Mutating an antibody against HxsD

The target was HxsD, a His-Xaa-Ser system protein from Burkholderiaceae. Its site centred on a helix, the loop after it and the following strand.

Target sequence: MSYKIDFDRGAFQIDVIQKAAYRFIDRMSVEFQLDEKHVHCTLGLNSQEVDHDALIQDFHKEVLDQALRKQVASETESIRHLILARAFSRTGLT

Starting antibody Fv: VH: QVQLVQSGAEVKKPGASVKVSCKASGYTFTNHYYHWVRQAPGQGLEWMGRINYKHGIKKYAPRLQDRVTMTRDTSTSTVYMELSSLRSEDTAVYYCARDDDYENDYWGQGTTVTVSS VL: DVVMTQSPLSLPVTLGQPASISCKSSQSLDSGFVINVLNWFQQRPGQSPRRLIYWTSSRASGVPDRFSGSGSGTDFTLKISRVEAEDVGVYYCMQENYNQNTFGQGTRLEIK

Computed backbone of the complex, before any changes:
């Protein structure tokens, strides 16, 4: 069964979504289509998955985490140590 | 810096099994994939399979799926690859590799497995 | 199974000159799924492999910009704009999908 989710292109770049999707290749497939304003994702959930809502929320959280990592990494060199600590400290998400 | 350290070289007889370990050190994420790749002497790379470290879900190369088992032990940050019913053709260097978001990959030093009669 | 075919298999290059390696897949990699991707790996003599290129054209961390990738469908190319002595080794393309990964047979790059 598939599930659809949209991301605003002004807020999320496609590579962020691709990196998040890669972490879920054991649990679902992700296909996307682009228009000017959105990335339209179609999620093909693995038939062995029991809690689809939890899986979709986990994917959403991973997209947000990847977006944050990218934003912080691109801002300044002066916060590089903080960026690495935040990227590896996933306490808020785990 | 993440480092992958593999177990030492093995010499085995045909029909035996080998289990190679791959221990991660340094700072690590839990939701990533380990791959096993082997290389026979003078030959190219052959992908053997992958395991998701967090979930333990595996995908094996079809040619090897009847003989390969991949497992992980999250308490020791270690993944394992076991190959059974060894043949002389299984003589190779066995690599573990970990893929962090495509941009960074980490490879073990390789484990030489020699199968001789 | 997706078969990856590289050419040439042996590539002697004069130091400082460009090099180009072709990789062809038996099936199109333009499926629309985000993980149907083409990668390039380098293996220097006596070393473990390392990723150079992912998603056809994106350089992995720490890879010099003299390496570039391109292609679509079934045809992919790795280019080195100016070969350096440290570039000696074997280069592999690899496709990834949900079922399996498959490597090309490798291209040996040598300085002549």
């Amino acid at each position: 069964m598939s599930y659809k989710i949209d991301f605003d292109r002004g807020a999320f770049q496609i590579d962020v979504i691709q990196k998040a999707a890669y972490r879920f290749i054991d649990r679902m497939s992700v296909e996307f289509q682009l228009d000017e304003k959105h990335v339209h994702c179609t999620l093909g959930l693995n038939s062995q998955e029991v809690d689809h809502d939890a899986l979709i929320q986990d994917f959403h959280k991973e997209v947000l985490d990847q977006a944050l990592r990218k934003q912080v990494a691109s801002e300044t060199e002066s916060i590089r140590h903080l960026i690495l600590a935040r990227a590896f400290s996933r306490t808020g998400l785990t | 810096q993440v480092q992958l350290v593999q177990s030492g070289a093995e010499v085995k007889k045909p029909g035996a099994s080998v289990k190679v370990s791959c221990k991660a050190s340094g700072y690590t994420f839990t939701n990533h994939y380990y791959h096993w790749v082997r290389q026979a002497p003078g030959q190219g790379l052959e992908w053997m399979g992958r395991i998701n470290y967090k979930h333990g879900i595996k995908k094996y190369a079809p040619r090897l799926q009847d003989r390969v088992t991949m497992t992980r032990d999250t308490s020791t940050s270690t993944v394992y690859m076991e190959l059974s019913s060894l043949r002389s053709e299984d003589t190779a260097v066995y690599y573990c590799a970990r893929d962090d978001d495509y941009e960074n990959d980490y490879w073990g030093q390789g484990t030489t497995v020699t199968v001789s009669s | 199974d997706v078969v990856m075919t590289q050419s040439p298999l042996s590539l002697p290059v004069t130091l400082g000159q460009p090099a180009s390696i072709s990789c062809k897949s038996s099936q199109s990699l333009d499926s629309g799924f985000v993980i149907n991707v083409l990668n390039w790996f380098q293996q220097r003599p006596g070393q473990s492999p390392r990723r150079l290129i992912y998603w056809t054209s994106s350089r992995a961390s720490g890879v010099p910009d003299r390496f570039s990738g391109s292609g679509s469908g079934t045809d992919f190319t790795l280019k080195i704009s100016r070969v350096e002595a440290e570039d000696v080794g074997v280069y592999y393309c690899m496709q990834e999908n949900y079922n399996q990964n498959t490597f090309g047979q490798g291209t040996r790059l040598e300085i002549k």

All structures and mutation effects were computed predictions, not measurements. Residues are numbered sequentially along each chain.

In round one, following heavy-chain F29W and light-chain W55Q, the target was predicted to be bound worse than by the starting design. Heavy-chain F29 had rested against target R69, F88 and R90, and light-chain W55 against target D15, Q18 and K19. The mutant could not be placed reliably, so its contacts offered no explanation.

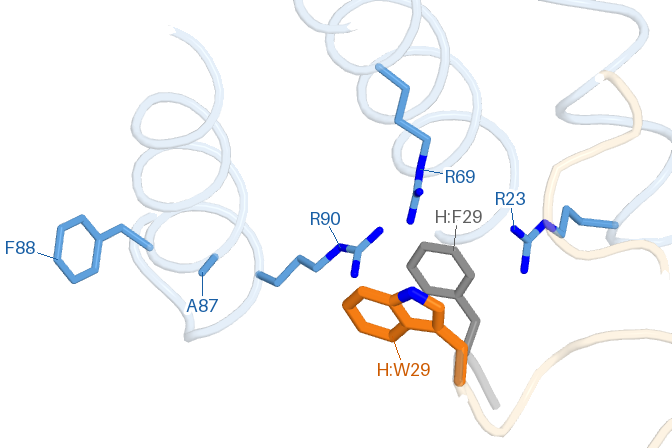
Heavy-chain F29W near target R69, F88 and R90, with the old side chain gray, the new one orange and target residues blue. Each close-up shows one of several predicted models, with close polar atoms joined by dashes; some don't hold up in repeat predictions, and the text doesn't count them.

In round two, the complex bearing heavy-chain N31S and light-chain Y98L was modelled as looser than the starting one. The asparagine had touched target R23, and the tyrosine target I25 and S29. Smaller side chains may have covered these less well, but no dependable pose emerged.

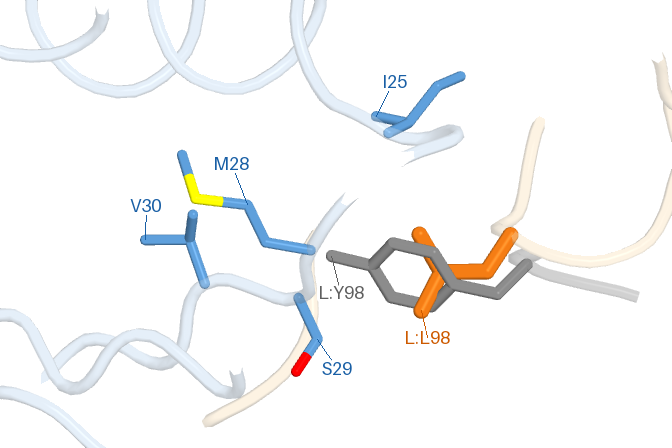
Light-chain Y98L near target I25, S29 and V30.

In round three, heavy-chain N31H was predicted to enhance affinity, and this design became the current lead. Histidine lay against target R23 as asparagine had, while heavy-chain N52 gained a hydrogen bond to target D26. A flat ring may have given the arginine a better surface.

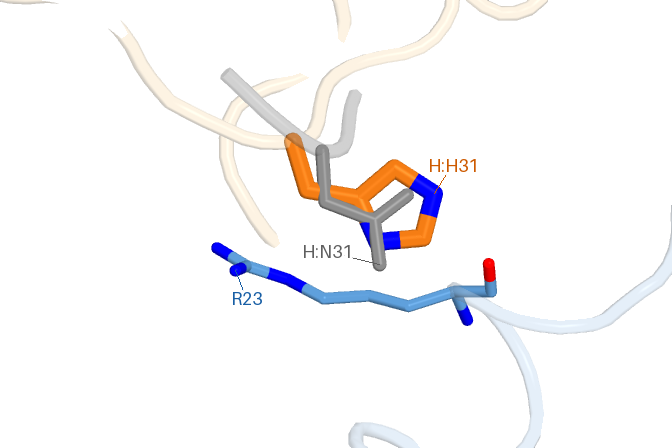
Heavy-chain N31H beside target R23.

Bearing light-chain G32R in round four, the antibody was expected to bind less strongly than the current lead. Arginine kept glycine's backbone hydrogen bond with target F32 and added a salt bridge to target E31. These contacts did not explain the loss; perhaps the loop needed glycine's flexibility.

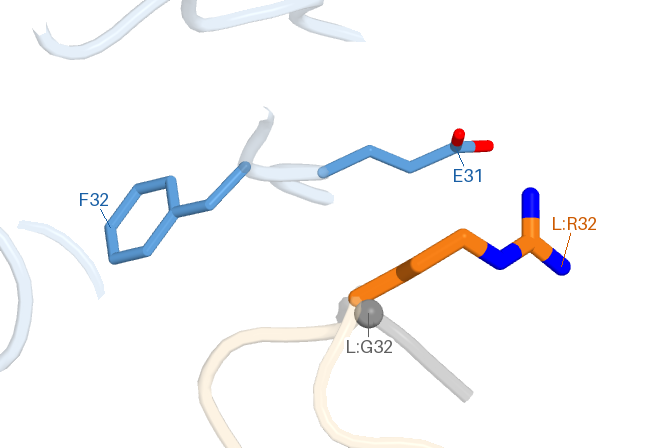
Light-chain G32R beside target E31 and F32.

In round five, the computed effect of heavy-chain Y33F and D100E was an improvement, and both were kept. Phenylalanine stayed against target I25 and D26 but gave up tyrosine's hydrogen bonds and its packing with target Y22 and R23. Neither acid at heavy-chain 100 held a lasting contact. Burying a hydroxyl can cost more than its bonds repay, although neither mutation could be credited alone.

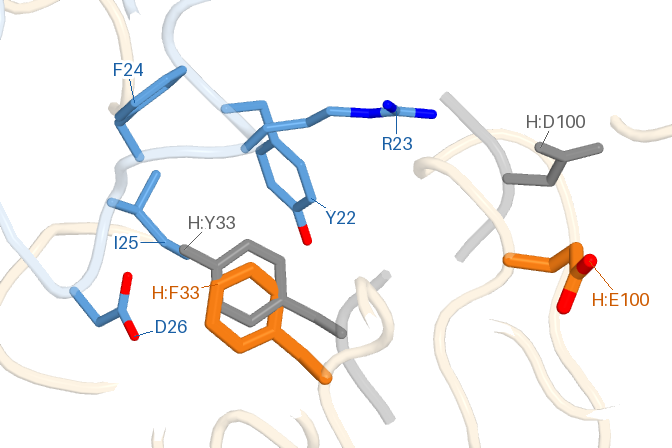
Heavy-chain Y33F and D100E with target Y22, R23, I25 and D26.

In round six, light-chain V34L with E96Y was a predicted loss for binding. Valine had nestled among target Q18, A21, V30 and F32, with a backbone bond to V30; leucine met only target I25 and F32. The new tyrosine touched target Y22 and I25 but lacked glutamate's hydrogen bond to Y22. Either missing bond could have mattered.

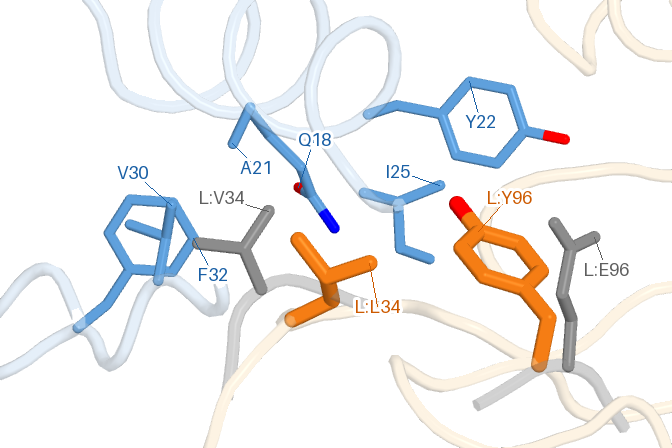
Light-chain V34L and E96Y with target Y22, I25, V30 and F32.

Following heavy-chain Y102L and light-chain V37I in round seven, the target was predicted to be bound better, and both were carried forward. Leucine kept contact with target Y22 but left K19, while isoleucine reached Y22 where valine had not. Closer nonpolar packing around that ring may have outweighed losses elsewhere, including the backbone bond between light-chain V34 and target V30.

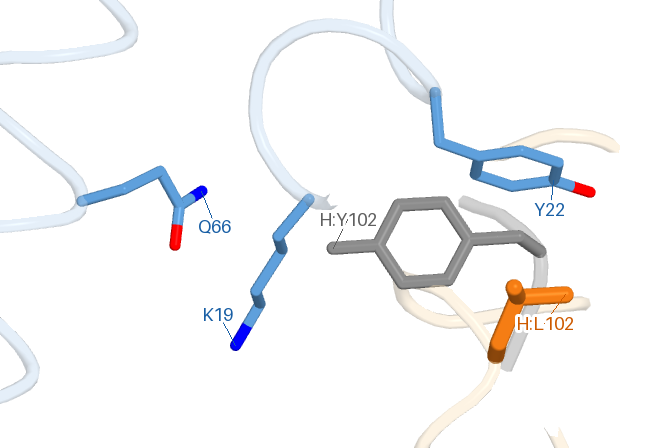
Heavy-chain Y102L near target K19 and Y22.

In round eight, the complex with heavy-chain Y27T and light-chain F33A was modelled as far looser than with the current lead. The old rings had only grazed target F88 and V30, respectively, and their replacements made no stable contact. The antibody shifted, and light-chain E96 and Y98 left target I25. One of the rings may have supported a loop's shape.

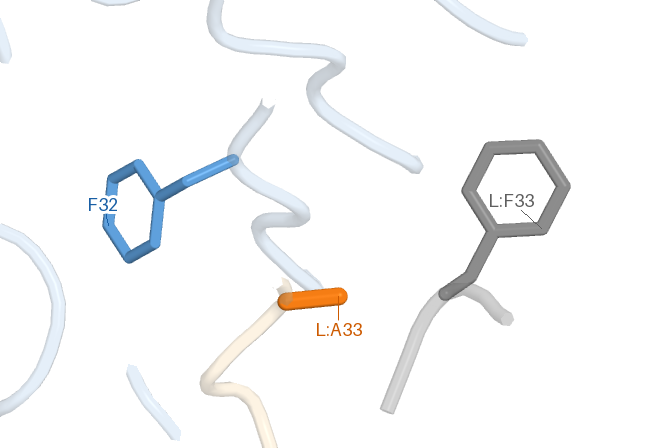
Light-chain F33A near target F32, with the earlier antibody overlaid on the new pose.

In round nine, heavy-chain H31Y was predicted to roughly preserve affinity, so histidine stayed. Tyrosine leaned on target R23, which histidine by then only brushed. The fuller contact brought no clear benefit, suggesting that either ring sufficed.

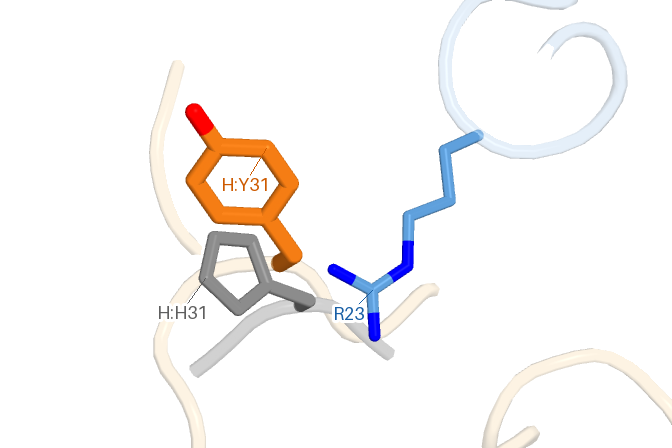
Heavy-chain H31Y beside target R23.

Bearing heavy-chain Y27I and light-chain S58N in round ten, the antibody was expected to bind more strongly and became the current lead. Tyrosine's faint contact with target F88 vanished, and neither new residue steadily touched the target. Elsewhere, heavy-chain H31 gained a backbone hydrogen bond to target R23, heavy-chain L102 met target K19, and light-chain I35 met target D15, while salt bridges to target R23 and K19 disappeared. The benefit was presumably indirect.

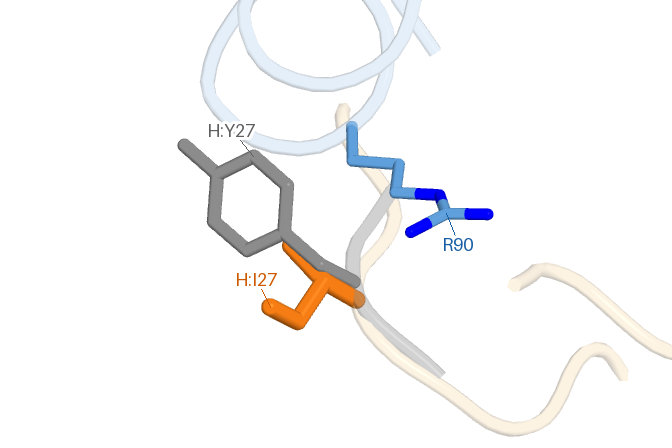
Heavy-chain Y27I near target R90, with the earlier antibody overlaid on the new pose.

In round eleven, the computed effect of heavy-chain N104H and light-chain V34Q was a large reduction in binding. Heavy-chain 104 had no lasting contact in either form. Valine had sat against target I14 and F32, its backbone bonded to target Q18, whereas glutamine merely skimmed target S29 and V30 in a shifted pose. A polar amide probably suited valine's hydrophobic patch poorly.

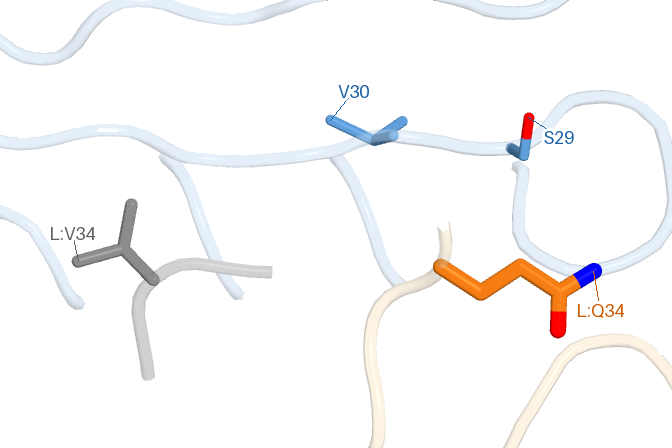
Light-chain V34Q near target S29 and V30, with the earlier antibody overlaid on the new pose.

In round twelve, light-chain I35V was a predicted loss for binding. Isoleucine had contacted target D15 and Q18, with a backbone hydrogen bond to Q18; valine met target I25 instead. Removing a single carbon apparently changed how the loop sat against the helix.

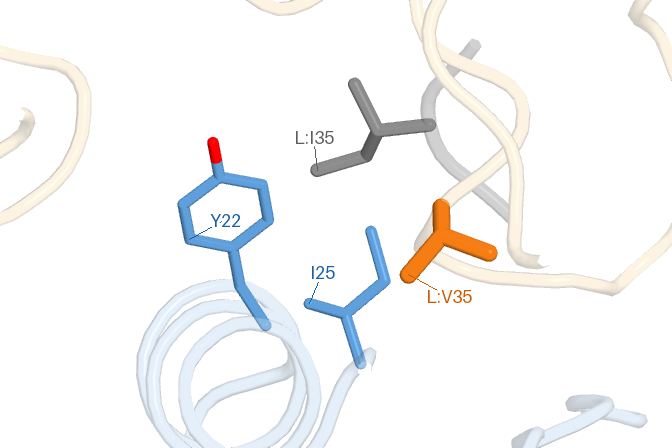
Light-chain I35V near target Y22 and I25, with the earlier antibody overlaid on the new pose.

Following heavy-chain I57L and light-chain E96D in round thirteen, the target was predicted to be bound far worse than by the current lead. Leucine retained target R27 but lost D26. Aspartate still hydrogen-bonded to target Y22 but no longer packed against it. Both mutations conserved chemistry, which pointed to shape or reach as the cause.

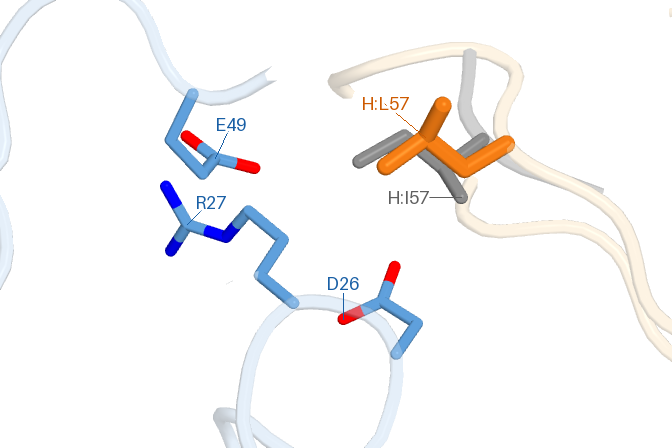
Heavy-chain I57L near target D26 and R27.

In round fourteen, the complex bearing light-chain G32V and Y98H was modelled as much looser. Valine lost glycine's backbone bond with target F32. Tyrosine had covered target I25 and S29 and bonded to the V30 backbone, whereas histidine turned to target D26 and the I25 backbone. Together they seemed to release the target's strand.

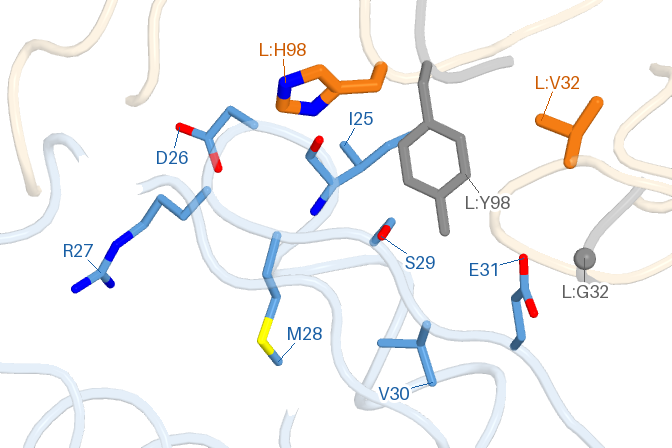
Light-chain G32V and Y98H with target I25, D26, S29 and V30.

In round fifteen, heavy-chain H32Y with light-chain E96M was predicted to reduce affinity sharply. Tyrosine just reached target R23, where histidine had made no steady contact. Methionine lay against target Y22 without glutamate's hydrogen bond, and the pose moved. Losing that polar anchor was a plausible cause, though not an isolated one.

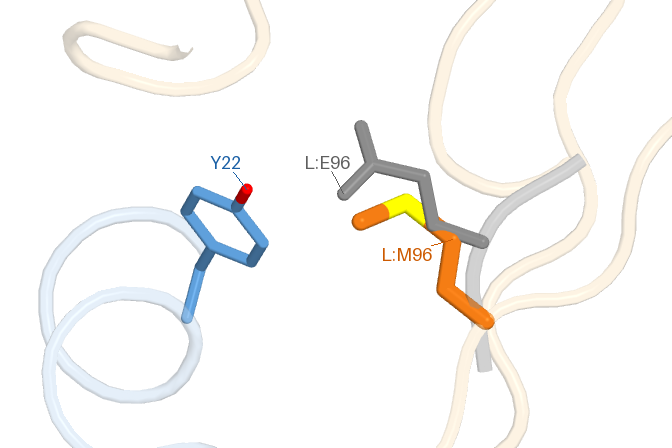
Light-chain E96M beside target Y22.

Bearing light-chain G32R in round sixteen, now on a different background, the antibody was expected to bind far less strongly than the current lead. Arginine again kept the backbone bond to target F32 and paired with target E31. However, light-chain F33 lost target Q18, light-chain V34 lost target I14, and heavy-chain L102 lost target K19. The salt bridge apparently came at the expense of packing elsewhere.

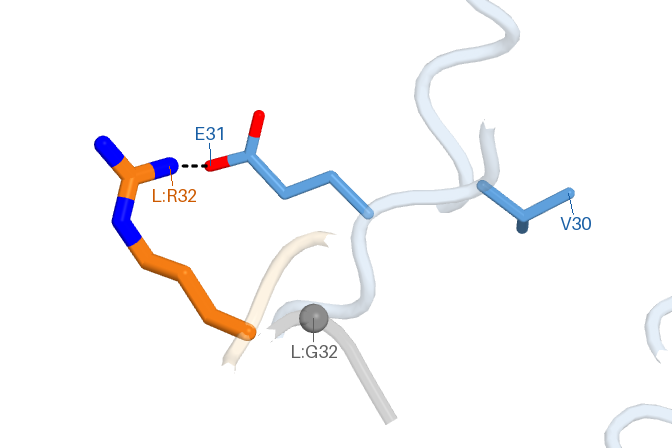
Light-chain G32R beside target V30 and E31.

The best design was therefore the one from round ten, carrying heavy-chain Y27I, N31H, Y33F, D100E and Y102L with light-chain V37I and S58N. It was predicted to bind far better than the start, with moderate confidence in its modelled interface.

Final sequence: VH: QVQLVQSGAEVKKPGASVKVSCKASGITFTHHFYHWVRQAPGQGLEWMGRINYKHGIKKYAPRLQDRVTMTRDTSTSTVYMELSSLRSEDTAVYYCARDEDLENDYWGQGTTVTVSS VL: DVVMTQSPLSLPVTLGQPASISCKSSQSLDSGFVINILNWFQQRPGQSPRRLIYWTSNRASGVPDRFSGSGSGTDFTLKISRVEAEDVGVYYCMQENYNQNTFGQGTRLEIK

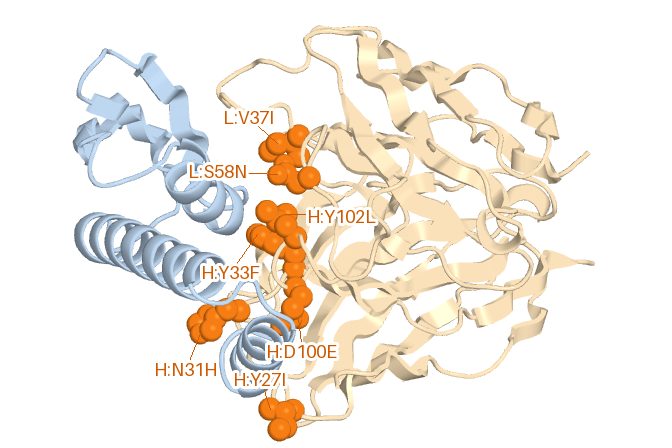
The whole final complex, with the target pale blue, the antibody pale orange and side chains that differ from the start as orange spheres.

Overall, the predictions favored surrounding target Y22 with hydrophobic side chains, at heavy-chain L102 and light-chain I37 and W55, and with hydrogen-bonding acids at heavy-chain D99 and light-chain E96. Near target R23 they favored a ring at heavy-chain 31, the only gain traced to a single mutation. The target's I25 to R27 loop was met by nonpolar heavy-chain F33 and I57 and polar N52 and H55. Along the helix and strand, the preferred light chain kept glycine at 32, phenylalanine at 33, valine at 34, isoleucine at 35 and tyrosine at 98.

The predictions argued directly against arginine at light-chain 32 and a shorter side chain at light-chain 35. Replacing light-chain F33, V34, W55, E96 or Y98, or heavy-chain F29 or I57, also fared poorly, although only paired mutations tested these. Added salt bridges were no reliable gain; the predictions favored preserving close packing and the fit of the light-chain loops.